# A nanobody against the acetolactate synthase small subunit

A phenylalanine on a β-strand, beside a helix rich in alanine, is the most distinctive residue of this site on the acetolactate synthase small subunit from Brevibacillus. The binder is a nanobody, numbered sequentially along its chain. All structures and outcomes described here come from computation, and none has been measured.

Target sequence, possibly a single domain: MEQRVQVLVENQPGVLARVAALYAEQGVNIDSFSVQPVAGSGLSRMLIVTSCDPAVLAQIVRQMEQLPEVKQVEQIEEAAKEPPAEETD

Starting nanobody: QVQLQESGGGLVQAGDSLRLSCAASGRSISDLIMGWFRQAPGKEREFVAASGEGTVLSDSVKGRFTISRNNAKNTVYLQMNSLKPEDTAVYYCVAFEIERIPGSPPYRLNFYWGQGTQVTVSS

Predicted complex (target, then binder):
């Protein structure tokens, strides 16, 4: 089952590695991710898509919330949300 | 497509130092986030350190371990000082490959794991 998490993080060196490590520790591959800076804030928004057990994802989310660089974690229930791959810029 | 070979593990006494090496092939490590994980008997695998767009160490090893790399040798290192019995584990080198997809902000993140090297710290 596809799981989607949106994570608001501080723009600090190594933050991607730290977040990704939580998934790797649980043996969960990241099927898709994107990172968008939040203008004027020093923050970035990550969208992470995985296929894992909801209980495993809940554990990862709890661990994310313990990281000082992570400001907000929101689990997104809609598995069909697509990345913005068709932007017309 | 990235192959990783760890070396440098062994049996040491508490307070000793060890240096682990991870030789990579198939890709230049200059384009990768390189990291170390460990797994103690009966425990889940845990993050130790990463080097790439900055250096990150787990709280349990800060001040004792250092991660470094030599891009010319395509090798990443974990210097482990002041070793404790709780550092006993199999240590794995891991490459985090960001796979960019043209025309899209979504990326894939692939993990490539080495075979592991045993570190045993006797009390």
């Amino acid at each position: 089952m596809e799981q989607r998490v949106q994570v608001l993080v501080e723009n600090q060196p190594g933050v991607l590695a730290r977040v990704a490590a939580l998934y790797a520790e649980q043996g969960v591959n990241i099927d898709s991710f994107s990172v968008q800076p939040v203008a004027g804030s020093g923050l970035s928004r990550m969208l992470i898509v995985t296929s894992c057990d909801p209980a495993v994802l809940a554990q990862i989310v709890r661990q994310m919330e313990q990281l000082p660089e992570v400001k907000q974690v929101e689990q997104i229930e809609e598995a069909a949300k697509e990345p913005p791959a068709e932007e017309t810029d | 497509q990235v192959q990783l070979q760890e070396s440098g593990g062994g049996l040491v006494q508490a307070g000793d130092s060890l240096r682990l090496s991870c030789a990579a092939s198939g890709r230049s490590i200059s384009d990768l986030i390189m990291g170390w994980f460990r797994q103690a008997p009966g425990k889940e695998r845990e993050f130790v350190a990463a080097s790439g767009e900055g250096t990150v160490l787990s709280d349990s090893v800060k001040g004792r371990f250092t991660i470094s790399r030599n891009n010319a040798k395509n090798t990443v290192y974990l210097q482990m000082n002041s070793l404790k019995p709780e550092d006993t584990a199999v240590y794995y080198c891991v490459a985090f490959e960001i796979e960019r997809i043209p025309g899209s902000p979504p990326y894939r993140l692939n993990f490539y794991w080495g075979q592991g090297t045993q570190v045993t710290v006797s009390s």

In the starting model, the binder's CDR3 residues Ile98, Tyr107 and Leu109 gather around target Phe33. Binder Phe37, Phe47, Phe96, Phe111 and Trp113 cover the target helix from Ala17 to Glu25, while CDR2 lies near target Gly14 and Arg18. Each trial mutates the best design so far and is compared with it.

## CDR3 along the target strand

Trial 1 combines E53Q in CDR2 with P106T and Y107F in CDR3, and predicted affinity rises sharply. Binder residue 53, previously at the margin, forms a backbone hydrogen bond with target Gly14. Thr106 rests against target Phe33, which the proline only grazed, and Phe107 keeps the tyrosine's packing and backbone hydrogen bond there. Elsewhere, binder Ile101 reaches target Ser32, and binder Phe111 gains contacts with target Tyr23 and Asn29. Removing proline may let the loop settle along the strand, although this trial cannot separate the mutations. All three are carried forward.

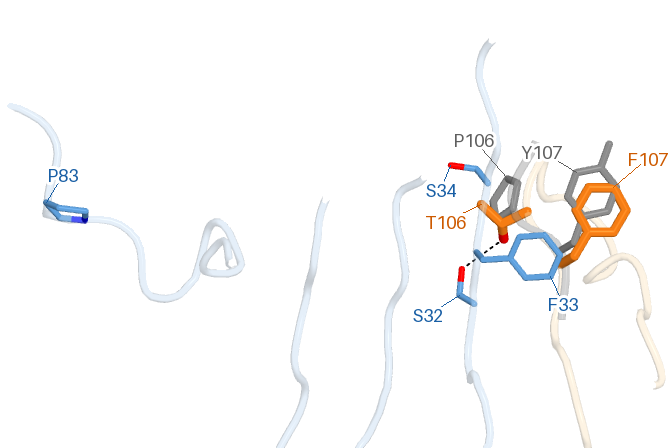
Y107F and P106T near target Ser32, Phe33 and Ser34, with old side chains in gray, new ones in orange and target residues in blue. Here and below, any dashes link polar atoms that lie close in one sampled model; the text goes by what most predictions agree on, which may be fewer bonds.

Trial 2 introduces I101N, F107H and F111L, and the modelled interface deteriorates greatly. Asn101 largely loses touch with target Ser32, while His107 retains the contacts with Phe33. Binder Phe111 had spanned target Ala20, Tyr23, Ala24 and Asn29, but leucine reaches only Ala24 and lacks the backbone hydrogen bond to Asn29. Reduced nonpolar coverage is a plausible cause, and the mutations are discarded.

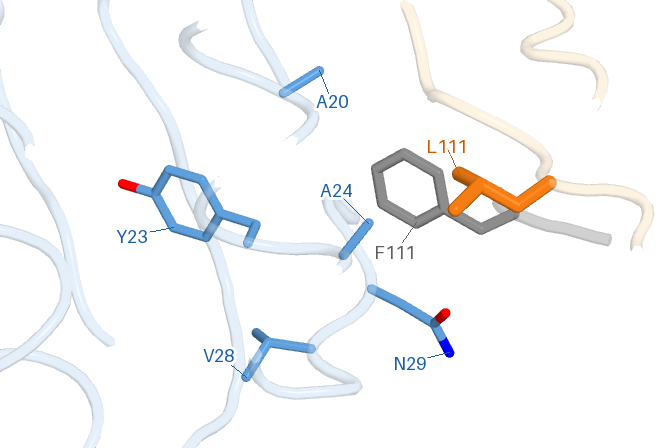
F111L beside target Ala20, Tyr23, Ala24, Val28 and Asn29.

Trial 3 tests F107Y alone and leaves predicted affinity essentially unchanged. Either ring lies against target Phe33 with the same backbone hydrogen bond, so the hydroxyl appears unimportant and Y107F probably contributed little in trial 1. Phe107 stays.

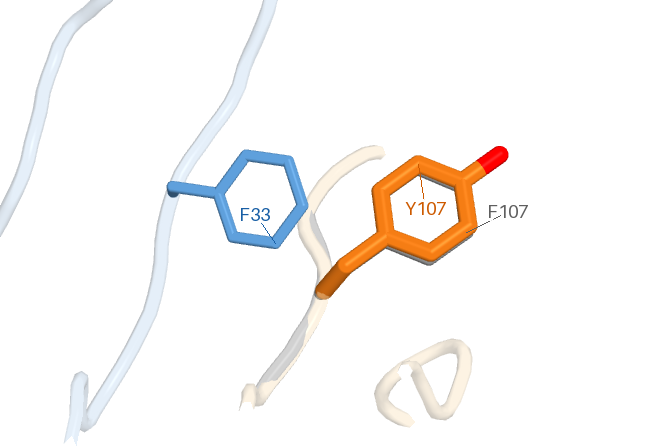
F107Y next to target Phe33.

In trial 4, F107M makes the modelled interaction weaker. Methionine preserves both kinds of contact with target Phe33, but binder Thr106 loses its contact with that ring, and binder Phe111 loses its hydrogen bond to target Asn29. A rigid aromatic side chain may support the surrounding loop better than a flexible one. The mutation is dropped.

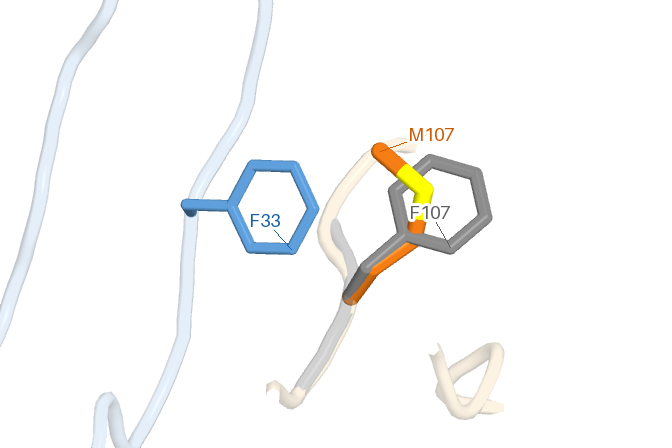
M107 from the F107M mutation, with the original side chain and target Phe33.

## The sides of the CDR3 contact

Trial 5, with Q53K, R108N and F111T, gives a much poorer predicted binder that cannot be placed reliably on the target. Before mutation, binder Gln53 bonded to target Gly14 through its backbone, Arg108 only skirted the strand, and Phe111 covered the end of the helix. Threonine is probably too small and polar to replace that ring, but the other mutations may also contribute. None is kept.

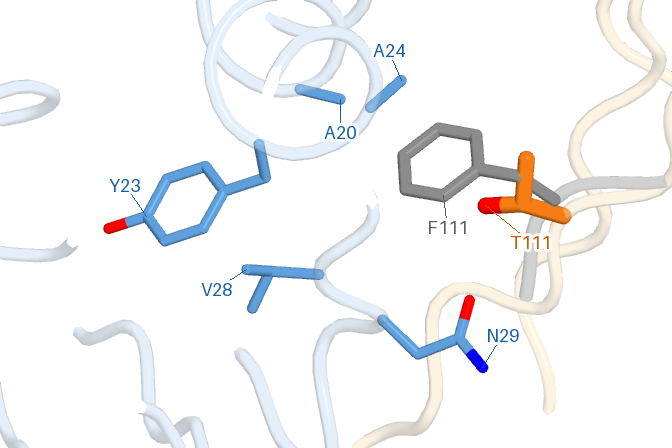
F111T, overlaid on the earlier design's pose, with target Ala20, Tyr23, Ala24 and Asn29.

Trial 6 pairs F107I with L109V and is predicted to diminish binding greatly. Ile107 still contacts target Phe33. Val109 keeps the leucine's packing and backbone hydrogen bond with target Ile30 but no longer reaches Phe33. Binder Ile98 and Thr106 also lose that ring, and Ile101 leaves target Ser32. These shorter, β-branched side chains seem to loosen the whole cluster, and both are discarded.

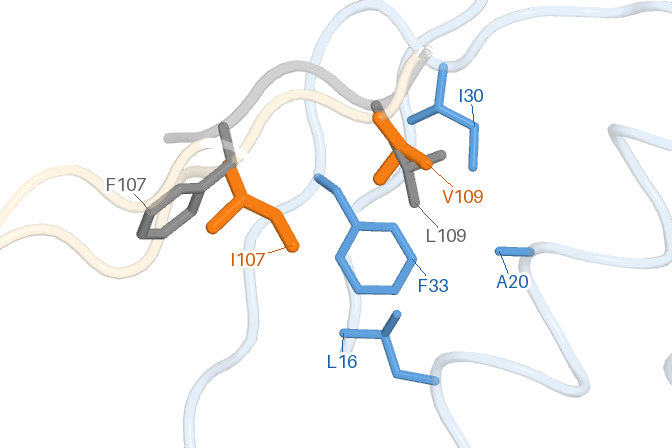
L109V and F107I near target Leu16, Ala20, Ile30 and Phe33.

In trial 7, I101T and F107I make predicted affinity fall steeply. The original residues lay against target Ser32 and Phe33, respectively, and the variant has no dependable binding mode. Losing nonpolar surface at both positions could be responsible, though neither mutation is isolated. The best design so far stands.

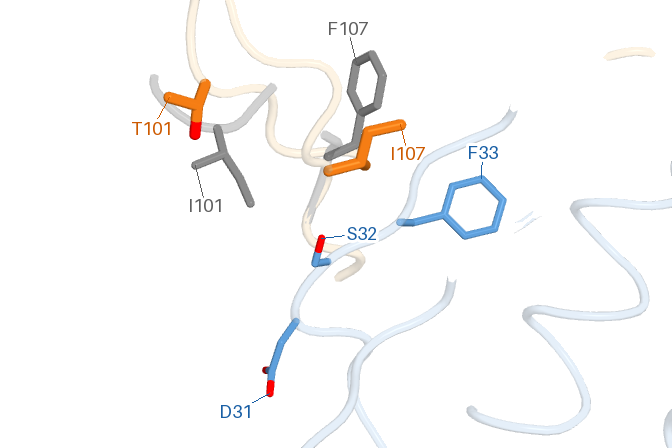
F107I and I101T beside target Asp31, Ser32 and Phe33.

## Across the sheet and beside the glycine loop

Trial 8 makes the single mutation T106R, and the modelled interface improves. Threonine rested only on target Phe33. Arginine extends over target Ser32, Phe33, Ser34 and Leu47, with hydrogen bonds to both serines and to the backbone of Ser32 and Leu47. Its long aliphatic stem and hydrogen-donating tip appear well matched to this partly polar surface, even without a salt bridge. Arg106 is carried forward.

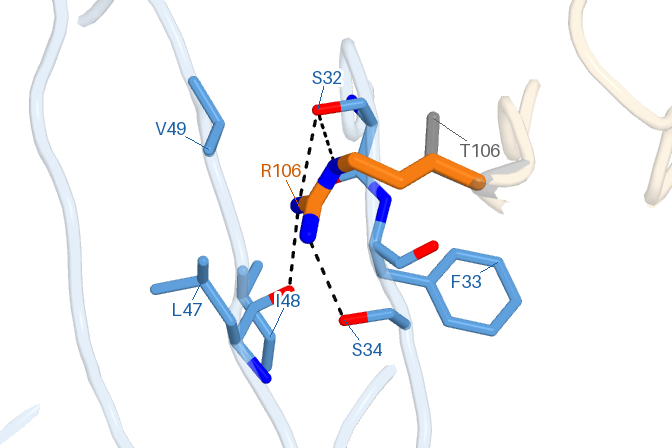
T106R with target Ser32, Phe33, Ser34 and Leu47.

With Q53E in trial 9, the modelled interaction is about as strong as before. The hydrogen bond to target Gly14 uses the binder's backbone and persists, which may explain why amide and acid are interchangeable here. By elimination, P106T becomes the likeliest source of the gain in trial 1. Gln53 remains for now.

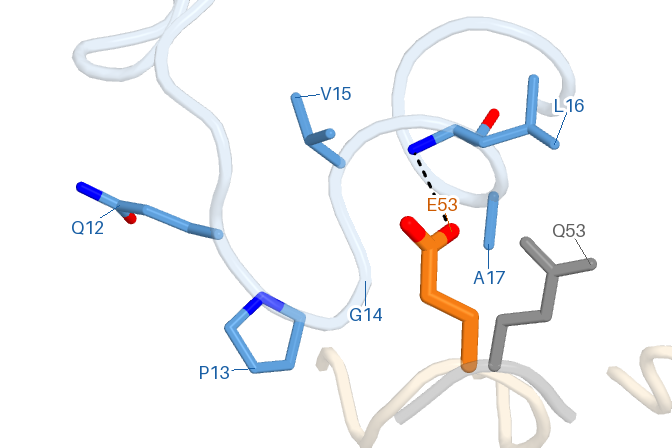
Q53E near target Pro13, Gly14, Val15 and Leu16.

## Between the helix and the strand

Trial 10 brings together I33T in CDR1, I98L and L109Y, and predicted affinity falls a long way. Binder Ile33 had touched target Ala17, while Ile98 and Leu109 flanked target Phe33. No credible complex emerges for the variant. Tyrosine may crowd the space between target Ile30 and Phe33, but this cannot be separated from the other mutations. All are set aside.

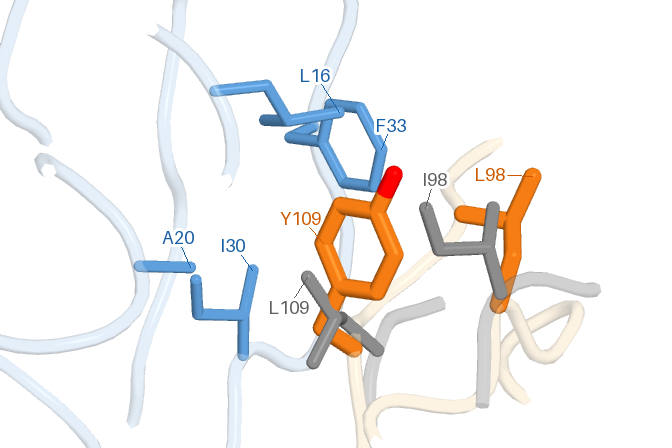
L109Y and I98L, superimposed on the earlier design's pose, near target Leu16, Ala20, Ile30 and Phe33.

Trial 11 applies I33F, R106G and F111L, yielding a far poorer predicted binder whose position on the target is uncertain. Glycine cannot supply the arginine's side-chain hydrogen bonds, leucine offers less surface to the helix than Phe111, and a new ring must fit where binder Ile33 met target Ala17. Any of these could matter, and none is retained.

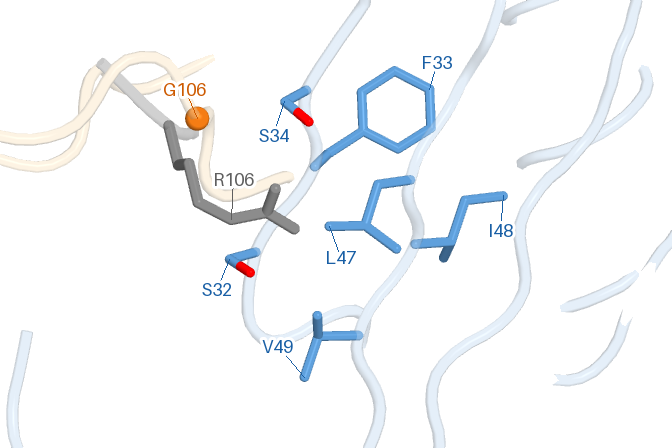
R106G beside target Ser32, Phe33, Ser34 and Leu47.

In trial 12, F96N and R106P make the modelled interaction much weaker. Binder Phe96 covered target Ala17 and Ala20, whereas asparagine only brushes Ala20. Pro106 contacts just target Ser34 and has none of the arginine's hydrogen bonds. Binder Ile101 also loses target Ser32, and Phe111 loses its bond to target Asn29. Both helix and strand seem less well held, and the pair is discarded.

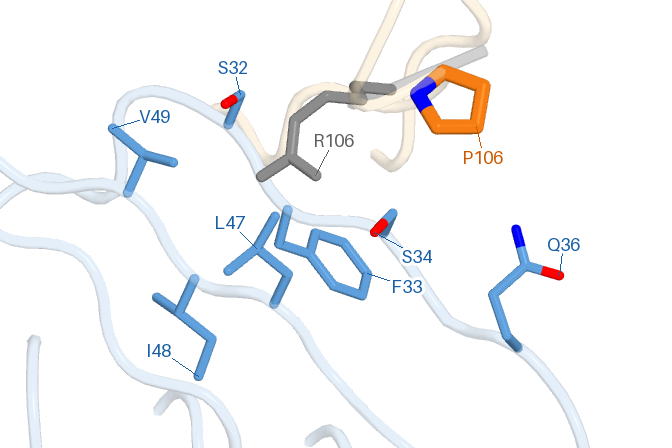
R106P near target Ser32, Phe33, Ser34 and Leu47.

Trial 13 tests F107R alone, which is predicted to diminish binding severely. Arg107 maintains the contacts with target Phe33, but neighboring binder Arg106 loses target Ser34 and its bond to the Ser32 backbone. Adjacent positive charges may interfere, or, as with methionine, the loop may miss the support of a ring. Phe107 stays.

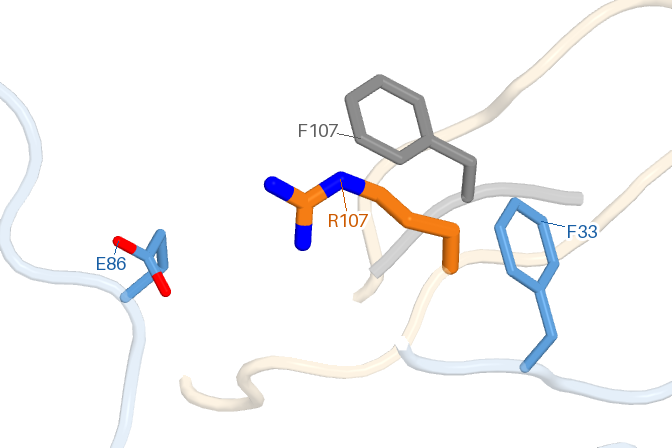
F107R with target Phe33 and Glu86.

Trial 14 combines T55A with L109T, and the modelled interface deteriorates markedly. Binder residue 55 stays at the fringe, near target Pro13. Thr109 keeps the contacts with target Ile30 and Phe33 and even adds a hydrogen bond to the Ile30 backbone. The contacts do not explain the loss, although a small polar residue may fill this hydrophobic space poorly. Neither mutation is kept.

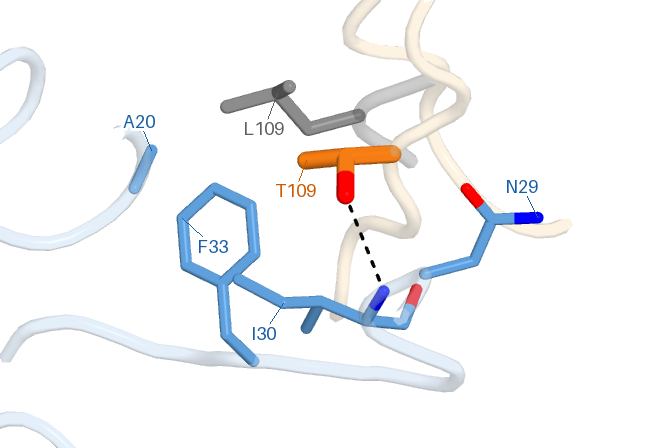
L109T near target Ala20, Asn29, Ile30 and Phe33.

In trial 15, A50G and L109F lower predicted affinity drastically, and the model finds no trustworthy placement. Binder Ala50 had only slight contact with target Ala17, whereas Leu109 sat against target Ile30 and Phe33. Phenylalanine may be too bulky there, or glycine may destabilize the base of CDR2. Both are dropped.

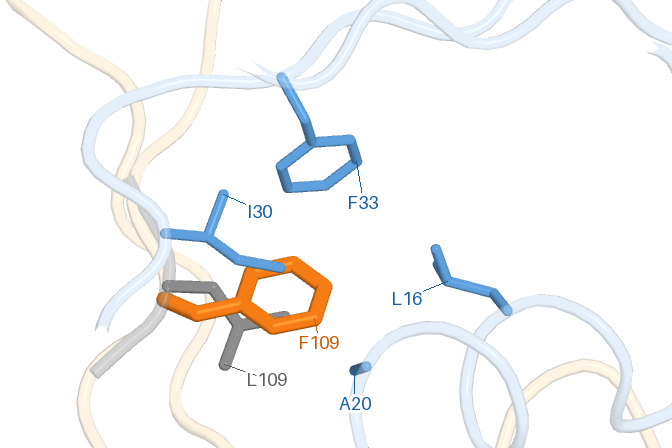
L109F beside target Leu16, Ala20, Ile30 and Phe33.

## CDR2 and the base of CDR3

Trial 16 pairs Q53E with E97V and is predicted to boost binding. Glu53 keeps the backbone bond to target Gly14, and binder residue 97 has no consistent target contact before or after. Binder Asn110, however, now lies against target Asn29 and hydrogen-bonds to it. Because Q53E alone was neutral in the same background, E97V is the likely cause, perhaps through valine's preference for an extended backbone shaping CDR3. Both are carried forward.

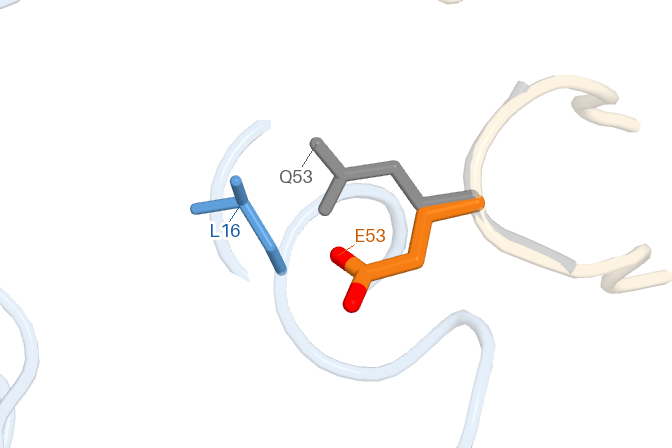
Q53E with target Leu16.

## What the site asks of a binder

The design from trial 16 is the best overall, a far better predicted binder than the start, with a confidently modelled interface. Its net mutations are E97V, P106R and Y107F.

Final nanobody: QVQLQESGGGLVQAGDSLRLSCAASGRSISDLIMGWFRQAPGKEREFVAASGEGTVLSDSVKGRFTISRNNAKNTVYLQMNSLKPEDTAVYYCVAFVIERIPGSPRFRLNFYWGQGTQVTVSS

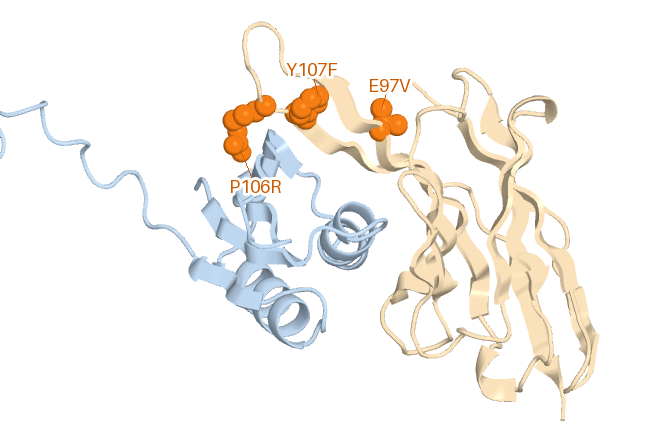
The final complex, with the target in pale blue, the binder in pale orange and side chains that differ from the start as orange spheres.

The predictions favor a CDR3 that follows the target strand, with backbone hydrogen bonds from binder residues 107 and 109 to target Phe33 and Ile30. The clearest side-chain preferences are Phe or Tyr at binder position 107 and Arg at 106, reaching target Ser32, Ser34 and Leu47. Binder position 53 accepts Glu or Gln, and Val at 97 seems to help indirectly.

The models also favor keeping binder Ile98, Ile101 and Leu109 along the strand, and Phe96 and Phe111 over the helix alanines, although these positions were only mutated in combinations. Framework Phe37, Phe47 and Trp113 complete the helix contact but remain untested. The predictions argue against Met or Arg at binder position 107 and, less directly, against Pro or Gly at 106, a smaller or larger replacement for Leu109, and the loss of the rings at 96 and 111.